# A minibinder for a bacterial PTS sugar transporter subunit IIA

The target was subunit IIA of a bacterial PTS sugar transporter.

Target sequence: MKKILKKLLTVNTVFLDLDADTKDGIIAEMVNRLCAAGKISDCEAVLQAILFRENKMSTGMENGIAIPHGKTDQVKELVAAIGRKIEGVDFDSMDQQPSRIFIMTVSPASHSGPHLQFLAEVSKLLKDEEPRRRILEAKKVEDVIHVFV

Starting binder: VEEFEESDGEGGESDRRWNFIMFRIFLDFYEDALNDEDWEILEEMKKNAPPSNFEDFIEKLMELAESIEKRKQ

All the structures and outcomes here were computed, and none was measured by experiment.

## Helix 1 near the target's His69 and Ser112

In the first round, grafting Arg24Leu and Ile25Glu onto the starting binder greatly loosened its predicted grip. Leu24 lay against the target's Met57, just as the arginine had. Ile25 had rested on the target's Ile67 and His69, whereas Glu25 hydrogen-bonded to His69 and let go of Ile67. Putting a charge in that partly greasy spot was the likelier problem. The starting binder remained the parent.

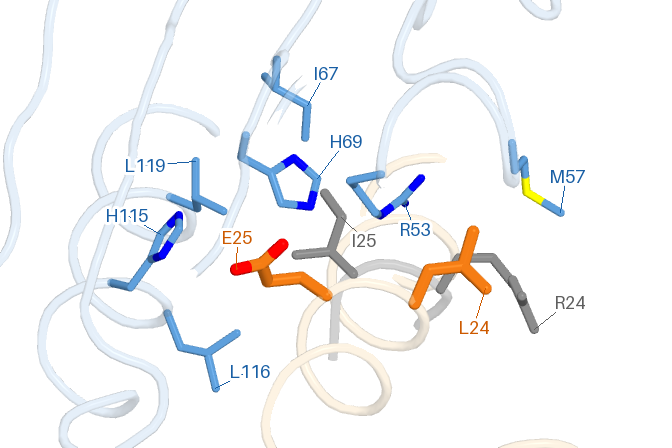
Ile25Glu and Arg24Leu near the target's Met57, Ile67 and His69, with old side chains gray, new ones orange and target residues blue. In every panel, a dashed line is a polar contact in that particular model; the text counts only contacts that most of the models share.

In the same binder, Trp18Met, Asp28Trp and Phe29His sharply reduced predicted binding. Met18 lost the tryptophan's hydrogen bond to the target's Glu62. Trp28 gave up the aspartate's salt bridge to the target's Arg53 and its hydrogen bond to His69. His29 found hydrogen bonds to the target's Ser112 and His115 but left Leu116 and Leu119, which the phenylalanine had covered. Any of these losses could have mattered.

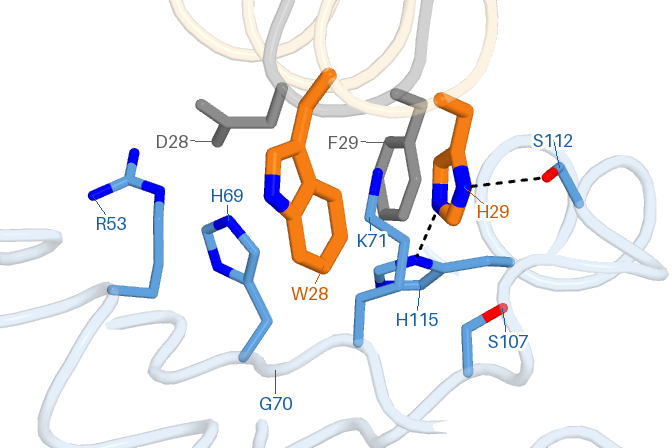
Phe29His and Asp28Trp beside the target's Arg53, His69, Ser112 and His115.

For Tyr30Trp with Glu69Arg, the computed call was much worse. Tyr30 had touched the target's Ser112 and Leu116 and hydrogen-bonded to the backbone of Gly113. Tryptophan, bulkier and without the hydroxyl, kept only Ser112, and the binder's Phe26 and Phe29 also came away from Leu116. Position 69, in helix 3, hardly met the target either way, so I would suspect the tryptophan first.

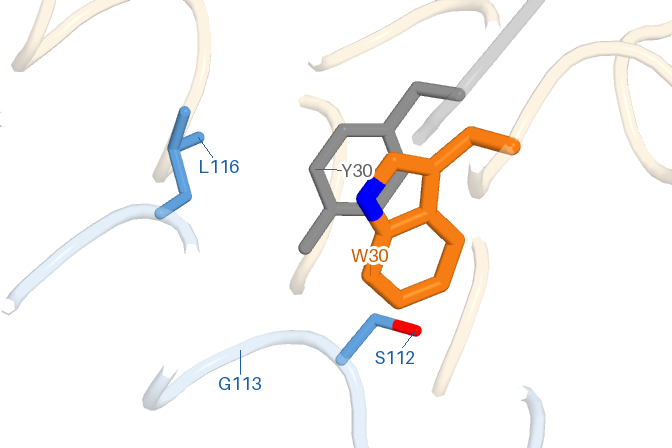
Tyr30Trp beside the target's Ser112, Gly113 and Leu116.

## The rim at the target's Glu62 and the patch around Leu116

Next came Ser14Asp and Glu69Phe, which lowered the predicted affinity relative to the parent. Ser14, in helix 1, had hydrogen-bonded to the target's Glu62. Aspartate put a negative charge beside that carboxylate, presumably trading attraction for repulsion. The binder's Phe69 found no lasting partner to compensate.

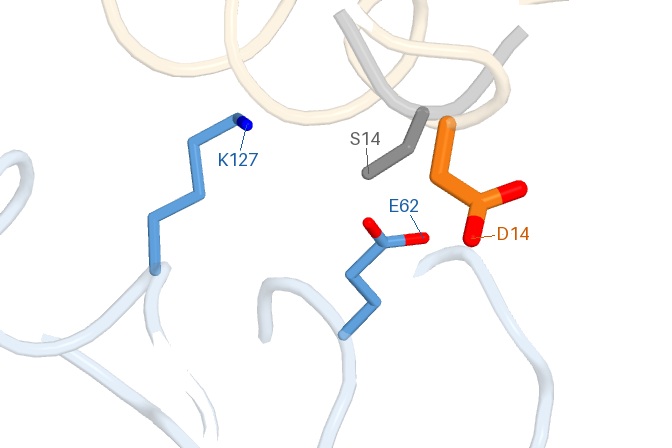
Ser14Asp near the target's Glu62 and Lys127.

Adding Met22Glu and Phe26Tyr to the parent weakened its modelled hold severely. Met22 had sat against the target's Ala120 and Phe26 against Leu116. No reliable complex emerged, so there were no new contacts to read. Both mutations brought polar groups to a nonpolar surface, where shedding water would probably be costly.

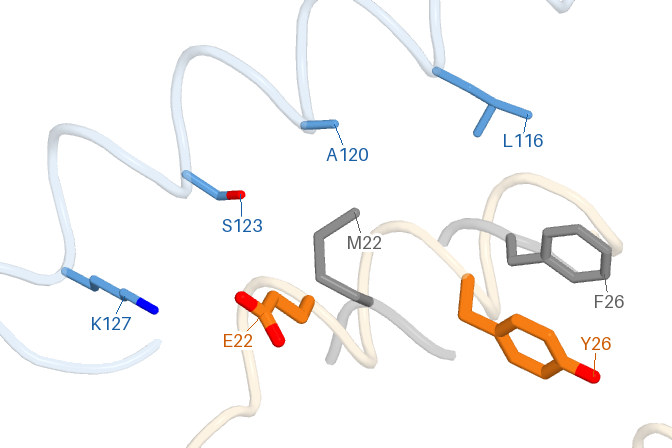
Met22Glu and Phe26Tyr near the target's Leu116 and Ala120.

In helix 3, Ala65Gly and Glu69Leu reduced predicted binding. Ala65 had only grazed the target's Leu116, and Glu69 its Ser112 and Gly113; neither replacement held a contact. Such small changes explained little, although glycine may have made the helix less stable.

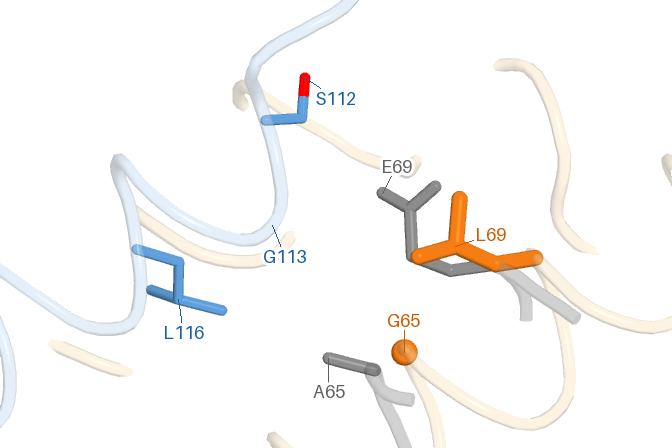
Glu69Leu and Ala65Gly opposite the target's Ser112, Gly113 and Leu116.

Phe26Leu with Phe29Tyr came out far worse in the prediction. The smaller Leu26 scarcely reached the target's Leu116. Tyr29 hydrogen-bonded to the target's Ser107, His115 and Gly70 backbone, but abandoned Leu116 and Leu119. As with histidine at this position, new hydrogen bonds came with a poorer design, perhaps because they could not replace the nonpolar cover over Leu116.

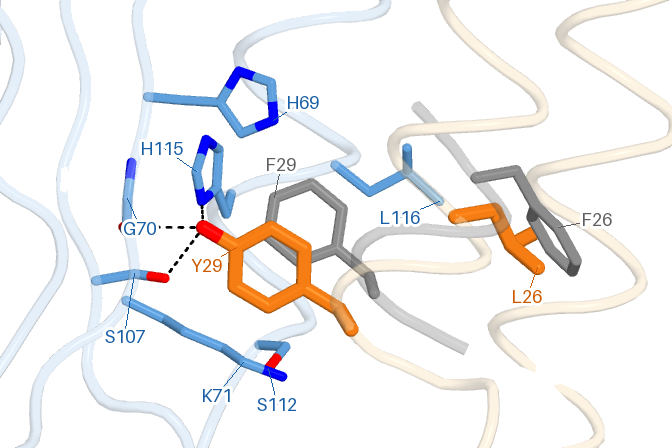
Phe29Tyr and Phe26Leu among the target's Gly70, Ser107, His115 and Leu116.

With Arg24Gln and Met62Leu, the expected affinity was neither clearly raised nor lowered. Gln24 still lay against the target's Met57, suggesting that this contact needed no positive charge. In helix 3, Leu62 kept the methionine's contacts with the target's Leu116 and Gln117 and added Ala120, a conservative swap on a largely nonpolar surface. The parent stayed as it was.

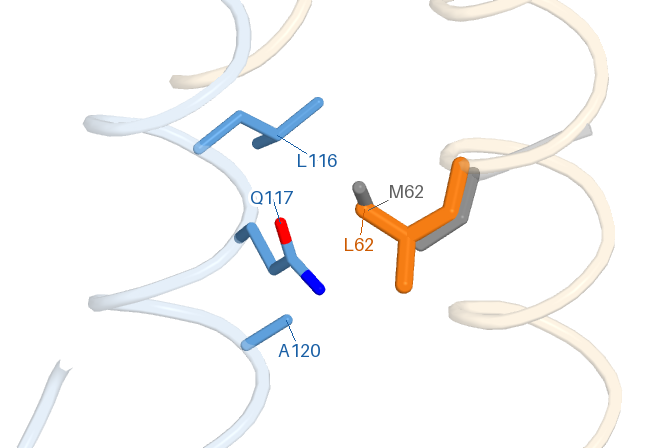
Met62Leu against the target's Leu116, Gln117 and Ala120.

## Binder positions 26 to 30 and the neighbouring helix 3

Grafting Phe26Leu, Asp28Ala and Tyr30Arg onto the parent badly loosened its predicted grip. The model could not place this binder with any certainty. The mutations removed the ring over the target's Leu116, the carboxylate paired with its Arg53 and His69, and the tyrosine bonded to its Gly113. Their separate costs could not be untangled.

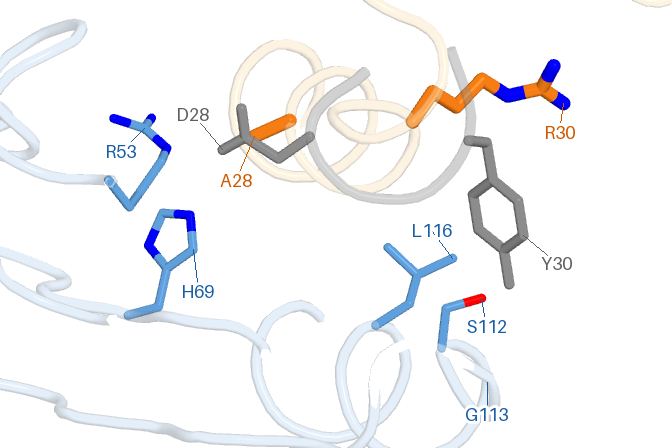
Asp28Ala and Tyr30Arg near the target's Arg53, His69, Ser112 and Gly113.

In this binder, Phe29Leu and Met62Leu boosted predicted binding, and the pair became part of the parent. Leu29 gave up the ring's contacts with the target's His69 and Leu119 but kept His115 and Leu116, while making backbone hydrogen bonds with Lys71 and Ser112. The binder's Met22 and Ile25 now covered Leu119, and Leu62 touched Leu116 and Ala120.

Because Met62Leu had already appeared in a neutral round, Phe29Leu was the likelier contributor, though it was never tried alone. A smaller side chain that was still greasy may have let the helix settle more comfortably.

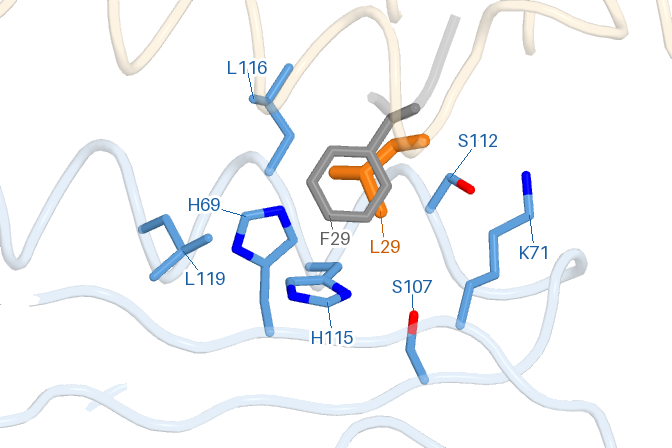
Phe29Leu among the target's Lys71, Ser112, His115 and Leu116.

For Asp28Pro with Tyr30Phe, the computed verdict against the new parent was much worse. Pro28 lost the aspartate's links to the target's Arg53 and His69 and only brushed Lys71. Phe30 touched the target's Leu116 but lacked the hydroxyl for the Gly113 backbone. The binder shifted, and even its distant Ser14 and Trp18 lost their hydrogen bonds to the target's Glu62. Proline may have distorted the helix as well as removing the charge.

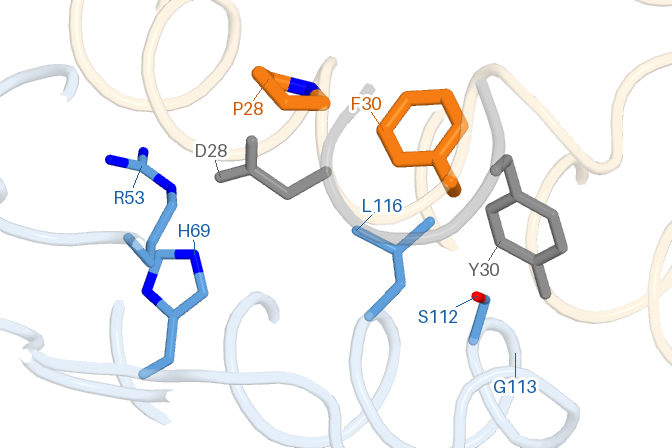
Asp28Pro and Tyr30Phe near the target's Arg53, His69, Gly113 and Leu116.

Then came Arg24Gln and Glu59Pro, and the predicted affinity fell steeply. Gln24 again kept its contact with the target's Met57, while Pro59 lost the glutamate's salt bridge to the target's Lys124. Since Arg24Gln had been tolerated earlier, suspicion fell on the proline, which cannot donate a backbone hydrogen bond and could have disrupted helix 3.

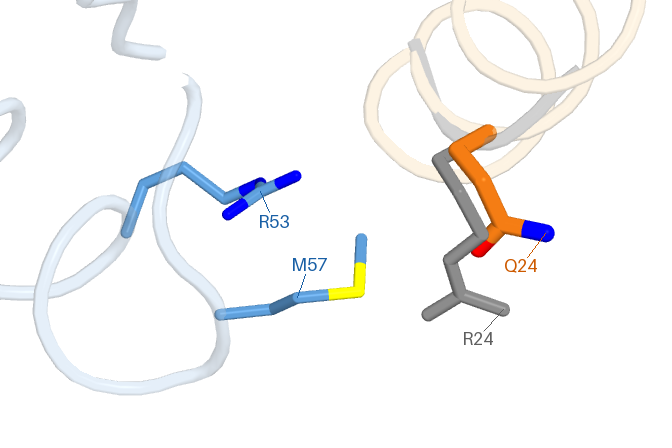
Arg24Gln beside the target's Arg53 and Met57.

Putting Phe26Asp, Leu29Phe and Leu62Met into the parent greatly weakened its modelled grip. The last two simply restored the starting residues, so this was the starting binder with Phe26Asp alone. That binder had docked convincingly, and this one did not. The failure to dock therefore traced to position 26, probably because a short, charged side chain now faced the target's greasy Leu116.

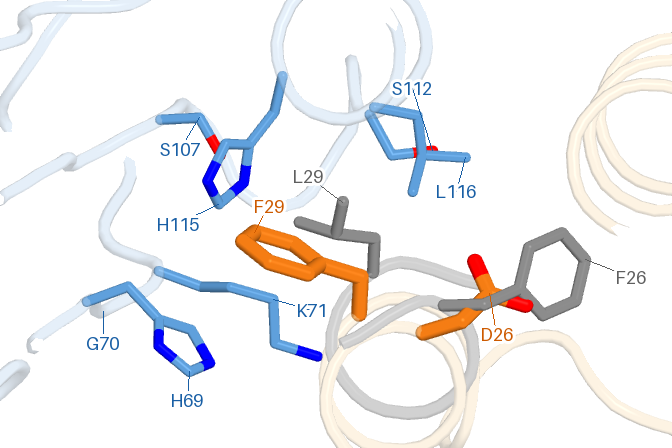
Leu29Phe and Phe26Asp near the target's His69, Ser112, His115 and Leu116.

## The target's methionine patch and the interface margins

Together, Ile21Met, Asn53Arg and Ile58Val strengthened predicted binding, and all three were carried forward. In the parent, Ile21 had touched the target's Met61; the longer, more flexible Met21 also reached Thr59 and Met94. Val58 kept the isoleucine's contact with the target's Ala120, and the binder's loop position 53 stayed clear of the target.

The methionine's reach was the most visible explanation, but no variant isolated it. The binder's Glu59 also lost its salt bridge to the target's Lys124, suggesting that this pairing was dispensable.

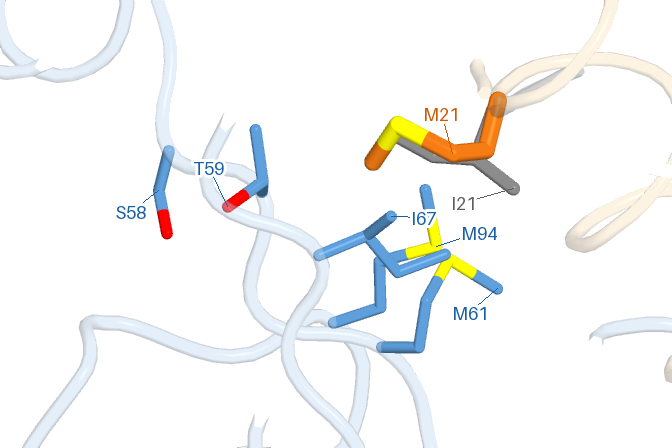
Ile21Met among the target's Thr59, Met61 and Met94.

For Ala33Lys with Met45Ile, the prediction showed little difference, and neither was kept. Unlike the alanine, Lys33 reached the target, hydrogen-bonding to Ser112 and the backbone of Ala109. Position 45, in helix 2, made no steady contact before or after. Hydrogen bonds at the edge of an interface compete with water, which may be why these brought no evident gain.

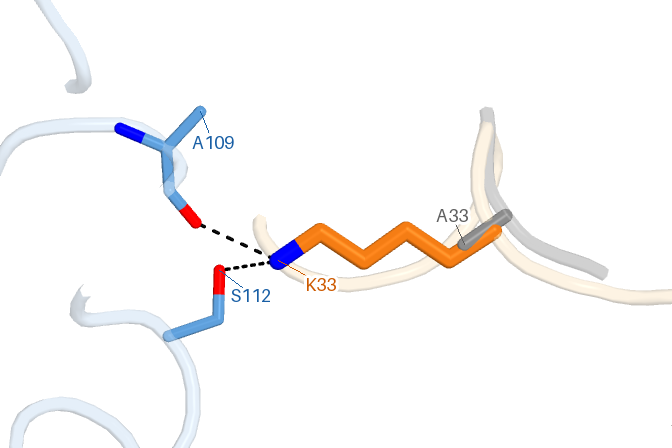
Ala33Lys beside the target's Ala109 and Ser112.

With Asp15Asn, Phe54Thr and Glu69Arg, the expected affinity dropped far below the parent's. Asn15 turned a salt bridge with the target's Lys127 into a hydrogen bond. Phe54, in helix 3, had spread across the target's Ser123, Lys124 and Lys127, whereas the small Thr54 met only Lys127. Arg69 lost the hydrogen bond that Glu69 now made to the target's Gly113 backbone. The lysines seemed to favor both an opposite charge and a broad ring against their nonpolar stems, though the effects were inseparable.

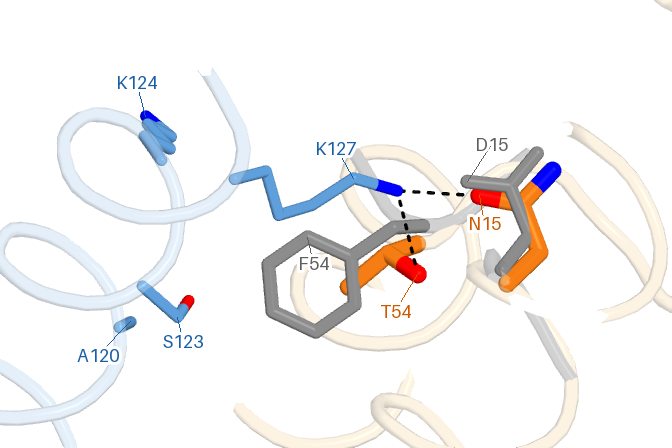
Phe54Thr and Asp15Asn near the target's Ser123, Lys124 and Lys127.

Grafting Arg17Leu, Pro51Val and Ser52Val onto the parent left its predicted grip about the same, and they were not retained. Leu17 lost the arginine's salt bridge to the target's Glu62 but still leaned against that residue and Met94. The binder's Trp18 lost its hydrogen bond to Glu62 too, and the loop valines stayed off the target. Nonpolar contact was apparently enough at position 17.

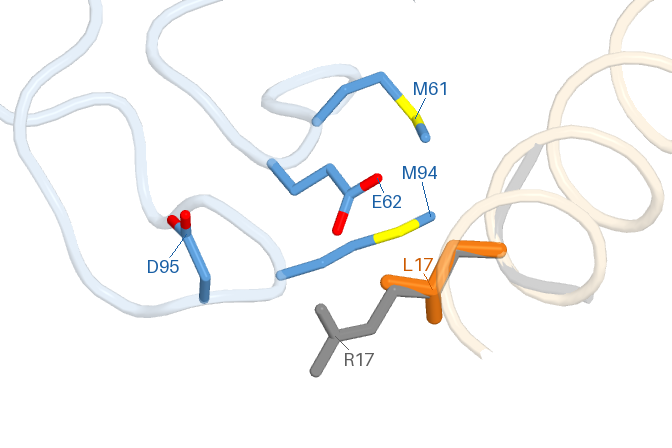
Arg17Leu beside the target's Glu62 and Met94.

In this binder, Ser14Trp, Trp18Glu and Leu29Ser heavily reduced predicted binding. Trp14 rested on the target's Lys127 but lost the serine's hydrogen bonds there and to Glu62. Trp18 had nestled among the target's Met61, Ile65, Ile67, Ser123 and Lys127; Glu18 gave that up and set a like charge beside Glu62. Ser29 still hydrogen-bonded to the target's Lys71 and Ser112 but left His115 and Leu116. The lost nonpolar contacts and the repulsion probably both counted.

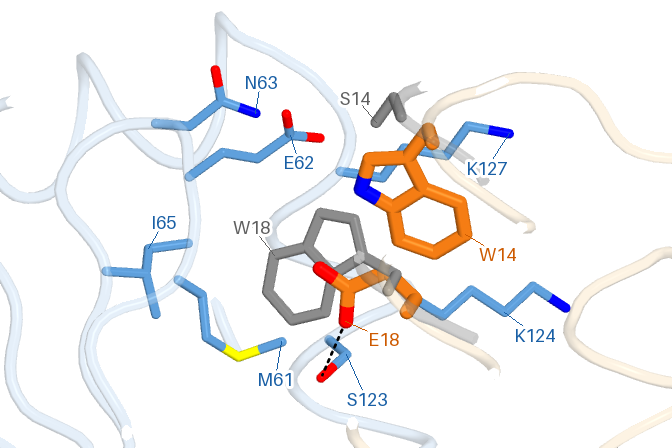
Trp18Glu and Ser14Trp near the target's Met61, Glu62, Ile65 and Lys127.

## The whole interface

The best design carried Ile21Met, Phe29Leu, Asn53Arg, Ile58Val and Met62Leu. It was predicted to bind far better than the starting binder, with a confidently modelled interface.

Final binder: VEEFEESDGEGGESDRRWNFMMFRIFLDLYEDALNDEDWEILEEMKKNAPPSRFEDFVEKLLELAESIEKRKQ

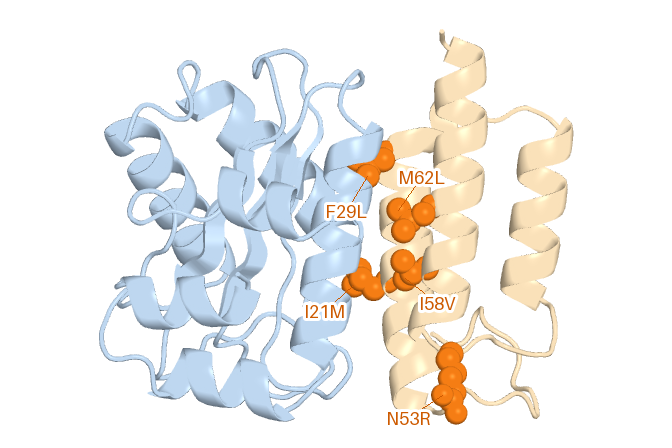
The final complex, with the target pale blue, the binder pale orange and side chains that differ from the start shown as orange spheres.

So what did this target want? The predictions favored a continuous nonpolar face on helix 1. It ran from Trp18 and Met21, by the target's Met61, through Met22 and Ile25, over its Leu119, to Phe26 and Leu29, on its Leu116. Helix 3 extended that face with Phe54 across the target's lysines and the aliphatic Val58 and Leu62 by its Ala120 and Leu116. Most mutations came in groups, so these preferences were largely inferred; the clearest evidence was against aspartate at position 26.

Around that core, the predictions favored matched polar partners: Asp28 for the target's Arg53 and His69, Asp15 for its Lys127, a small neutral Ser14 by its Glu62, and Tyr30 for its Gly113 backbone. Binder positions 17 and 24 seemed more forgiving, while every round that replaced the binder's Glu69 fared worse, always alongside other mutations.

The predictions argued against polar or charged side chains at binder positions 22, 25, 26 and 29, acids next to the target's Glu62, and proline or glycine in the contacting helices. Extra hydrogen bonds did not rescue designs that gave up nonpolar cover, above all over the target's Leu116.